A tyrosine in a loop of the bacterial small ribosomal subunit protein bS6 marks one side of this binding site, beside a β-sheet with an exposed edge. The binder is an 84-residue miniprotein.

Target sequence: MNKYETLFILNPSLDEEGINTNVEKFKSVITNGGGEVENVDLWGKRKLAYEIDKVNEGIYVLVNFQSDAQLPKELDRVFRISDSIIRHLIISLEK

Starting binder: GDDDDEEVEGMSMAKLLVYLANNIKLVKKIAKDKSASKKVRKAAKFAIKILKANGVNIYEPSKTLRKLKKNLKKLVRKIKKLLQ

Co-folded model of the target and the binder:
């Protein structure tokens, strides 16, 4: 099991229910792939460093998780096809 | 001060990158600042590249991650000093 963190940025037009639905969706991608979610930190709406499609804000969510090396690939794939995701990063952590 | 050093030392990679995103204009200035060290300038250029991308995966050996994090921390400390 390796440790990871992912930061994903949700469409700022999402309401609270939409945010919760998306957070639960991506947590489920992790758990269904055999990973374990260690922490979820909802930072809220923040400015983007670089504008994307004329959007200059986003909802920042940080998740720490553990998994084998295959899960981050699947998580990356799901992020890229999710309309709610403006930007994401997945980072391996020091053991 | 001392509180700033302890705060930065405890920051994860994602937190460092978000702090840099919030201060992107200073990051860009530092990237071109010959009076800043090479390591700090390289960290600034790396942060700009990562923050500009729509999706990024950073899967590096622990030693590489440690060095990158150390240099990003130096960059954050420099920005905190400039904002004093």
């Amino acid at each position: 099991m390796n440790k990871y963190e992912t930061l994903f940025i949700l469409n700022p037009s999402l309401d609270e229910e939409g945010i919760n639905t998306n957070v639960e969706k991506f947590k489920s991608v992790i758990t269904n792939g055999g990973g374990e979610v260690e922490n979820v930190d909802l930072w809220g709406k923040r400015k983007l460093a670089y504008e994307i499609d004329k959007v200059n804000e986003g909802i920042y969510v940080l998740v720490n998780f553990q998994s084998d090396a295959q899960l981050p690939k699947e998580l990356d794939r799901v992020f890229r096809i999710s309309d709610s995701i403006i930007r994401h990063l997945i980072i391996s952590l020091e053991k | 001060g001392d509180d700033d050093d302890e705060e930065v030392e405890g920051m994860s990679m994602a937190k460092l990158l978000v702090y840099l995103a919030n201060n992107i204009k200073l990051v860009k200035k530092i990237a071109k600042d010959k009076s800043a060290s090479k390591k700090v300038r390289k960290a600034a250029k790396f942060a700009i590249k990562i923050l500009k991308a729509n999706g990024v995966n950073i899967y590096e050996p622990s030693k590489t991650l440690r060095k990158l994090k150390k240099n990003l921390k130096k960059l954050v400390r420099k920005i905190k000093k400039l904002l004093q």

Binder helices lean against that tyrosine, Tyr50, while a short binder strand pairs with the target's edge from His88 to Ser92. Another helix crosses the target's Glu5, Trp43 and Tyr60. Nothing here is measured: the structures are predicted, and each outcome comes from comparing their computed interface scores. Every step makes replacements in the parent sequence, the best binder so far.

## Step 1: P61A

The binder's Pro61 lies in a loop and makes no consistent contact with the target. With alanine there, the design is inferior by the score. Ala61 makes no lasting contact either, but binder Val56 loses its backbone hydrogen bond to target His88 amid other shifts. Proline's rigidity may help position the nearby strand.

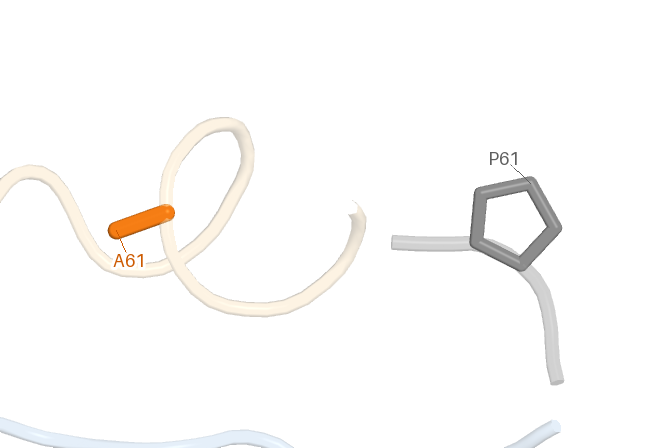
P61A, with the old side chain in gray overlaid on the new in orange; target residues, blue in the close-ups, are too distant to appear here. In every panel, a dashed line is a polar contact in that particular model; the discussion ignores those that don't recur across predictions.

## Step 2: I58H

Ile58, on the binder strand, hydrogen-bonds through its backbone to target Ile90 and Ser92 and rests against Ile91. The histidine variant is predicted to bind more weakly. The strand pairing survives but the Ile91 contact goes, suggesting that a polar ring suits this hydrophobic spot poorly.

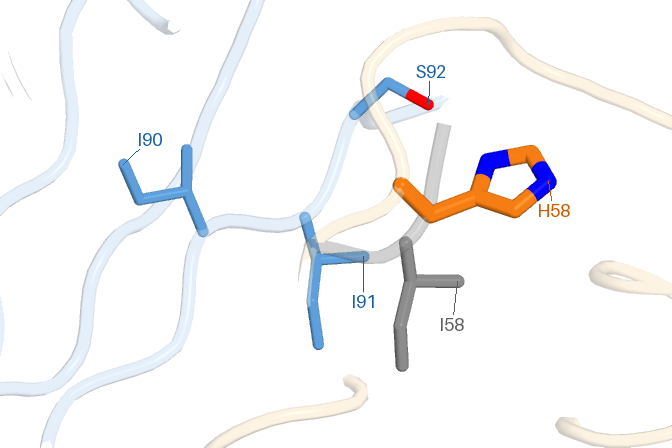
I58H beside target Ile90, Ile91 and Ser92.

## Step 3: A21R and L51F

Both replacements fall in binder helices. Ala21 grazes target Ala49, while Leu51 lies against target Tyr50 and bonds through its backbone to Arg87. The pair is inferior by the score. Arg21 engages Tyr50 but approaches the like charge of Arg87, and binder positions 28, 51 and 52 lose their packing with Tyr50. Either repulsion or bulk could be responsible.

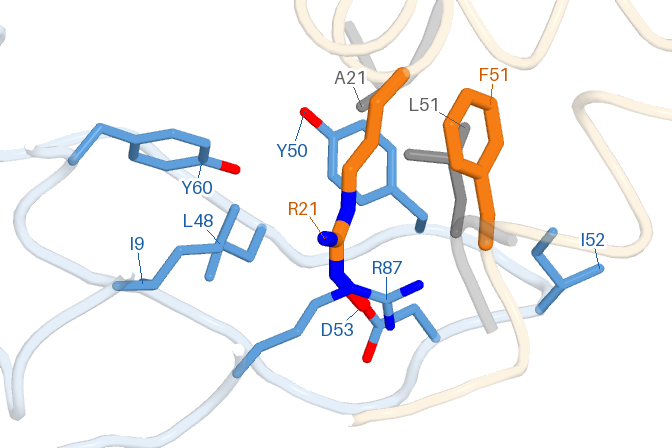
A21R and L51F among target residues including Tyr50, Tyr60 and Arg87.

## Step 4: A53G

Ala53, in the loop before the binder strand, makes a backbone hydrogen bond to target Arg87. Predicted binding is weaker with glycine. The bond disappears, as do binder contacts with target Ala49 and Tyr50, perhaps because the loop becomes too flexible.

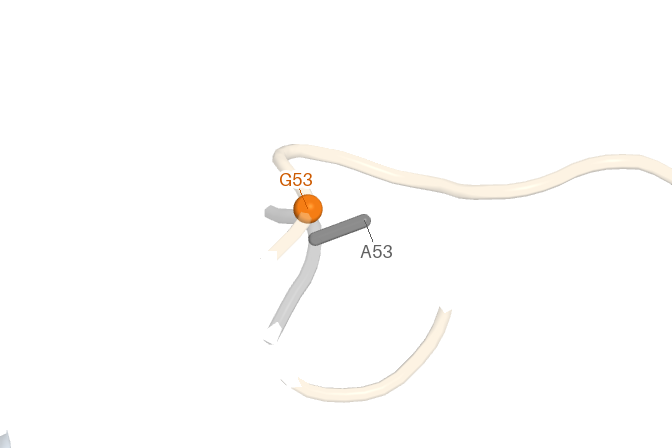
A53G, with no target residue near enough to draw.

## Step 5: V18E

The binder's helical Val18 nestles against target Trp43 and Tyr60. Glutamate here is inferior by the score. It keeps Trp43 and forms a salt bridge to target Arg46, but gives up Tyr60, and contacts with target Glu5 thin out. The charge probably cannot repay the loss of nonpolar packing on this aromatic patch.

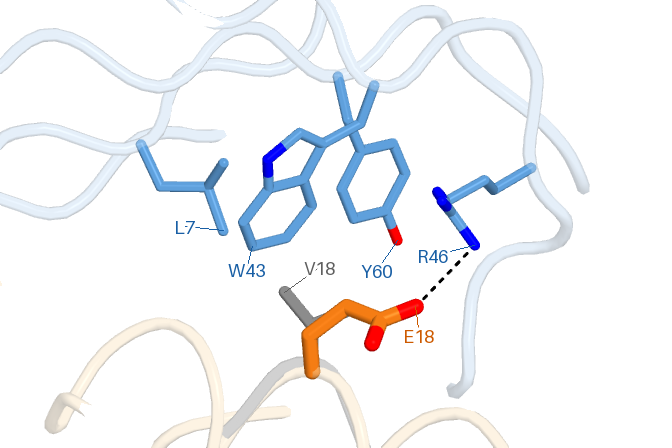
V18E with target Leu7, Trp43, Arg46 and Tyr60.

## Step 6: A53K

Binder Ala53, with its backbone bond to target Arg87, now becomes lysine. This design is predicted to bind more tightly and becomes the parent sequence. The bond persists, and binder Val56 settles against target Leu89. The same Ala49 and Tyr50 contacts vanish as with glycine, so keeping the Arg87 bond may be what separates the two variants. No contact of the lysine side chain explains the gain.

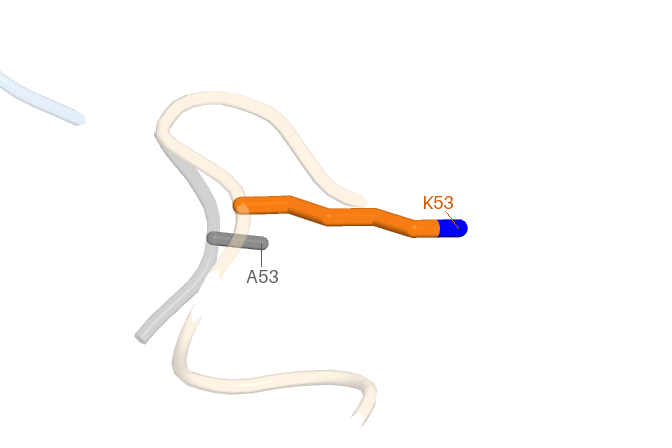
A53K, without any target residue in drawing range.

## Step 7: N22W and I58Y

The binder's helical Asn22 only brushes target Lys47, Ala49 and Tyr50, whereas its Ile58 pairs with the target strand and touches Ile91. The double replacement is predicted to bind more weakly. Trp22 finds target Leu48, but Tyr58 loses Ile91 and Ser92, and backbone pairing with target His88 fails. As with histidine, a ring at 58 may fit badly, though Trp22 could share the blame.

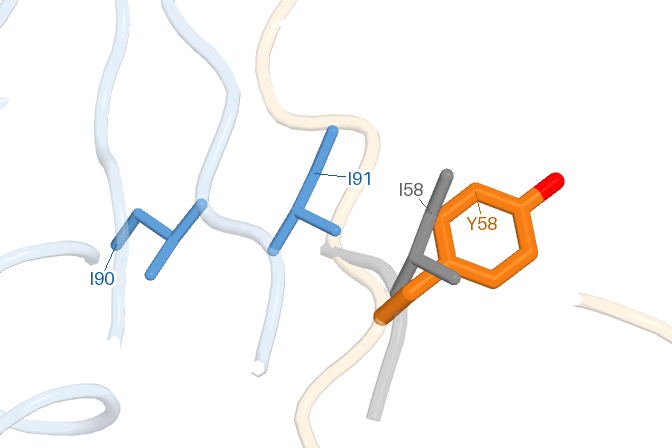
I58Y next to target Ile90 and Ile91.

## Step 8: N22D and K52E

In the parent sequence, Asn22 skims target Lys47, Ala49 and Tyr50, and the helical Lys52 hardly reaches target Arg87. Making both acidic leaves the score about level, and neither is kept. Asp22 forms a salt bridge with target Arg46, while Glu52 grazes Tyr50. The effects may be small or may cancel.

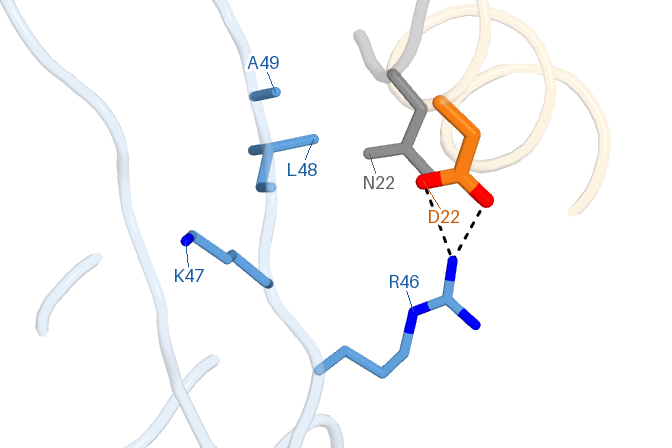
N22D near target Arg46, Lys47, Leu48 and Ala49.

## Step 9: E60Q

Glu60, in the loop after the binder strand, hydrogen-bonds through its backbone to target Ser92. Glutamine is inferior by the score, and only a marginal contact with Ser92 remains. Removing the charge may shift the loop enough to break the bond.

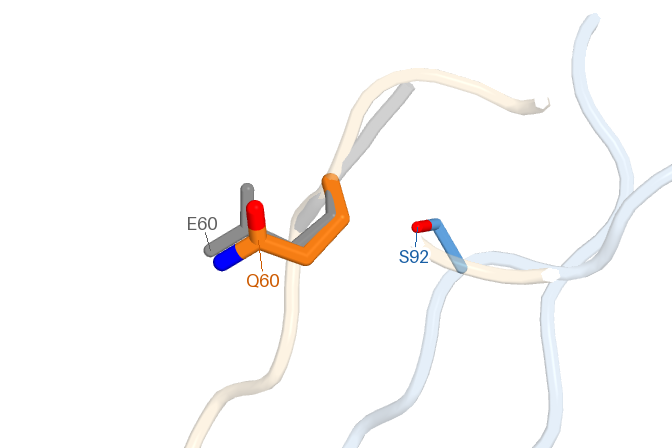
E60Q beside target Ser92.

## Step 10: A21G

Binder Ala21 sits at the fringe of target Ala49 and Tyr50. Glycine leaves predicted binding essentially unchanged, so alanine stays. Gly21 still brushes Ala49, and the methyl group seems to contribute little.

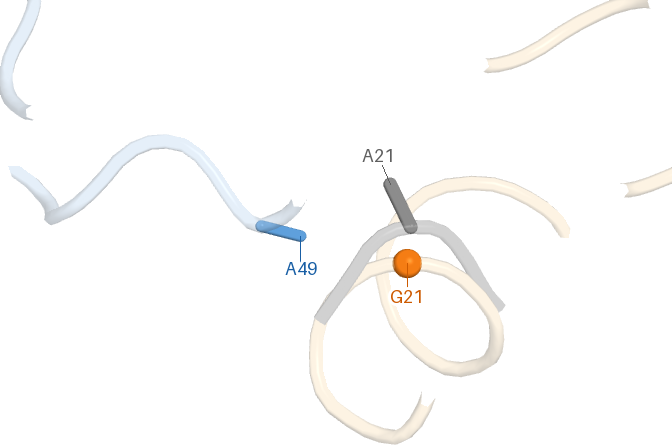
A21G facing target Ala49.

## Step 11: N54K

Asn54, just before the binder strand, pairs its backbone with that of target His88. The lysine variant is superior by the score and is carried forward. It preserves the pairing and also lies against target Ile86. A long, positively charged side chain may suit this spot better than a short amide.

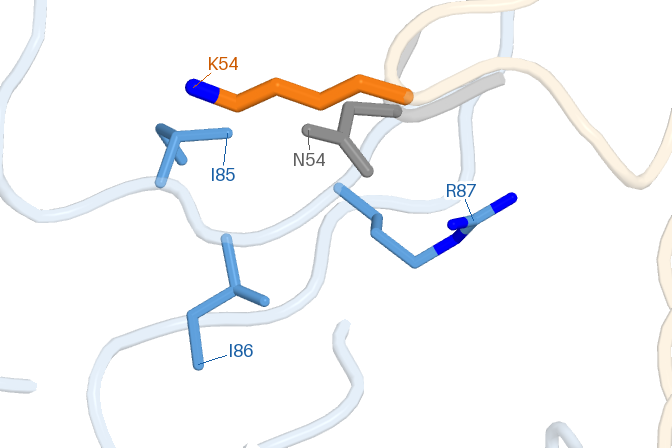
N54K with target Ile85, Ile86 and Arg87.

## Step 12: G55S

Gly55, on the binder strand, makes only glancing contact with target Arg80 and His88. Serine scores about the same and is not adopted at this step. It touches those residues and target Asp76 just as lightly. A distant salt bridge appears between binder Arg66 and target Glu94, without evident benefit.

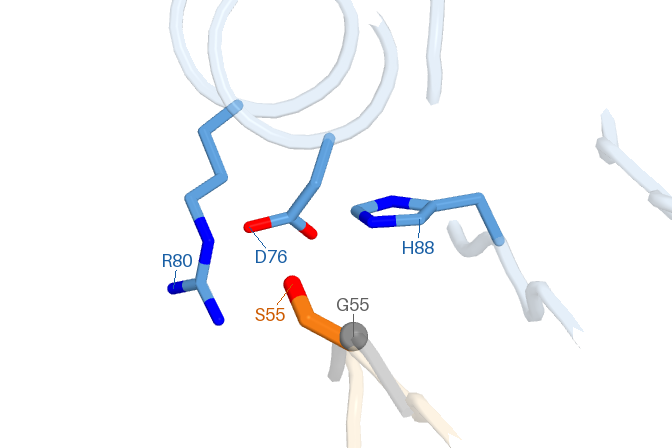
G55S near target Asp76, Arg80 and His88.

## Step 13: L51A and G55S

Binder Leu51 at this point contributes a backbone bond to target Arg87, and Gly55 still grazes target Arg80 and His88. With both replaced, the design is predicted to bind more tightly, and both enter the parent sequence. Ala51 rests against target Tyr50 in place of bonding to Arg87, while Ser55 stays peripheral. Since G55S alone is neutral, the gain points to L51A, at least alongside serine. A small side chain probably lets the helix sit closer to the tyrosine.

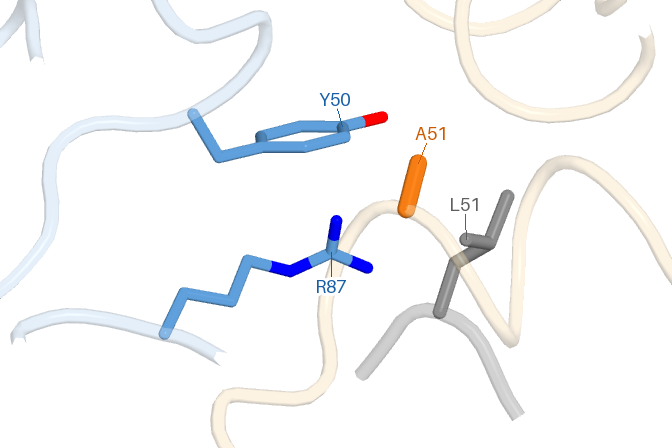
L51A with target Tyr50 and Arg87.

## Step 14: K52W

The binder's Lys52 now lies along target Tyr50. Tryptophan in its place is inferior by the score. It keeps that packing and adds a backbone hydrogen bond to Tyr50, but binder Ile24 leaves the tyrosine and binder Ala14 loses packing with target Glu5. The large ring may nudge the other helices out of position.

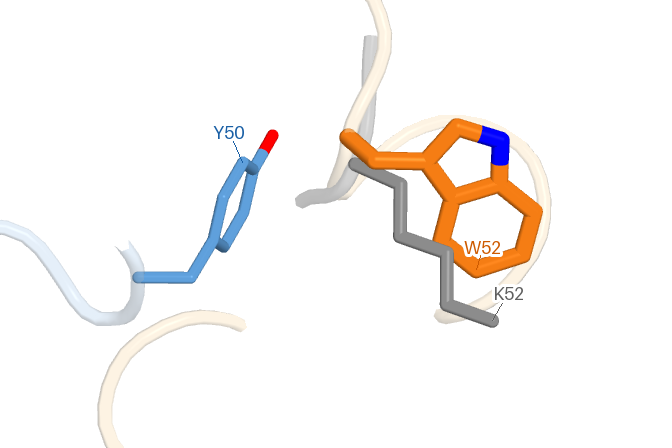
K52W against target Tyr50.

## Step 15: I48M and V56A

The binder's helical Ile48 scarcely reaches target Tyr50, while its Val56 pairs with target His88 and Ile90 and leans on Leu89. Together the replacements are predicted to weaken binding. Met48 has no persistent contact, and Ala56 keeps the pairing but loses Leu89. Binder Ile24 also leaves Tyr50. Lost packing plausibly outweighs new contacts, such as binder Ser55 bonding to target Arg80, but the two replacements cannot be judged separately.

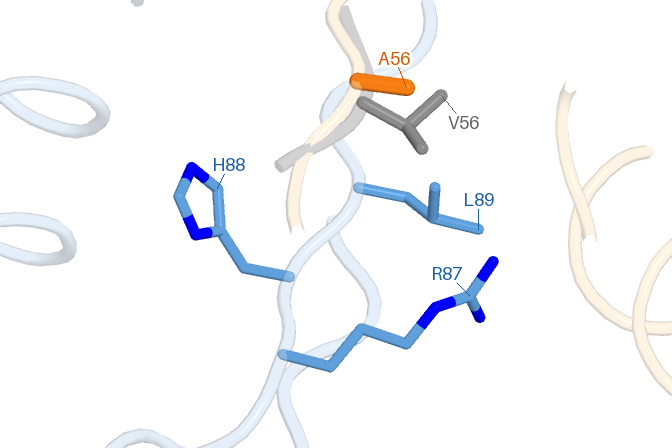
V56A beside target Arg87, His88 and Leu89.

## Step 16: K54R

In the current parent sequence, Lys54 forms a salt bridge to target Asp53 as well as contacting Ile86 and His88. Arginine is about equal by the score, so lysine remains. The salt bridge and backbone pairing persist without the Ile86 packing, suggesting that either long, basic side chain serves.

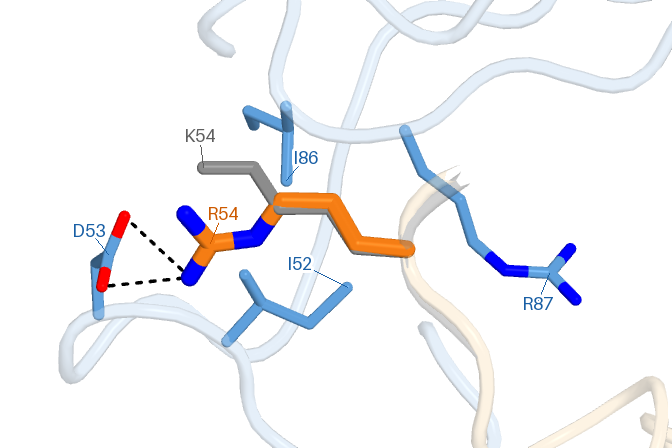
K54R with target Ile52, Asp53, Ile86 and Arg87.

## The final design and what the target favors

The best design carries L51A, A53K, N54K and G55S, and is far superior to the starting binder by the score.

Final binder: GDDDDEEVEGMSMAKLLVYLANNIKLVKKIAKDKSASKKVRKAAKFAIKIAKKKSVNIYEPSKTLRKLKKNLKKLVRKIKKLLQ

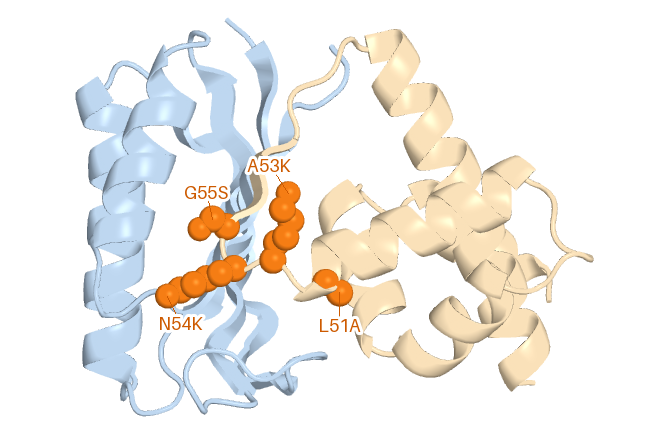
The final complex, with the target pale blue, the binder pale orange and the side chains changed from the start as orange spheres.

The predictions favor a binder that extends the target's sheet, with the backbones of binder residues 54, 56 and 58 paired to target His88, Ile90 and Ser92. Branched hydrophobic side chains suit this strand, with binder Val56 on target Leu89 and binder Ile58 on target Ile91. Beside them, binder Tyr59, never varied, covers target Tyr4, Pro72 and Ile90.

Before the strand, the favored binder has a small residue at 51 facing target Tyr50, lysine at 53 with its backbone bonded to target Arg87, and lysine or arginine at 54 near target Asp53. After the strand it keeps Glu60 and Pro61, and it presents a nonpolar Val18 to target Trp43 and Tyr60.

In the binder, the predictions disfavor rings at 58, tryptophan at 52, glycine at 53 and an acid at 18. A new salt bridge or hydrogen bond does not by itself improve predicted binding, particularly when existing packing is lost along the way.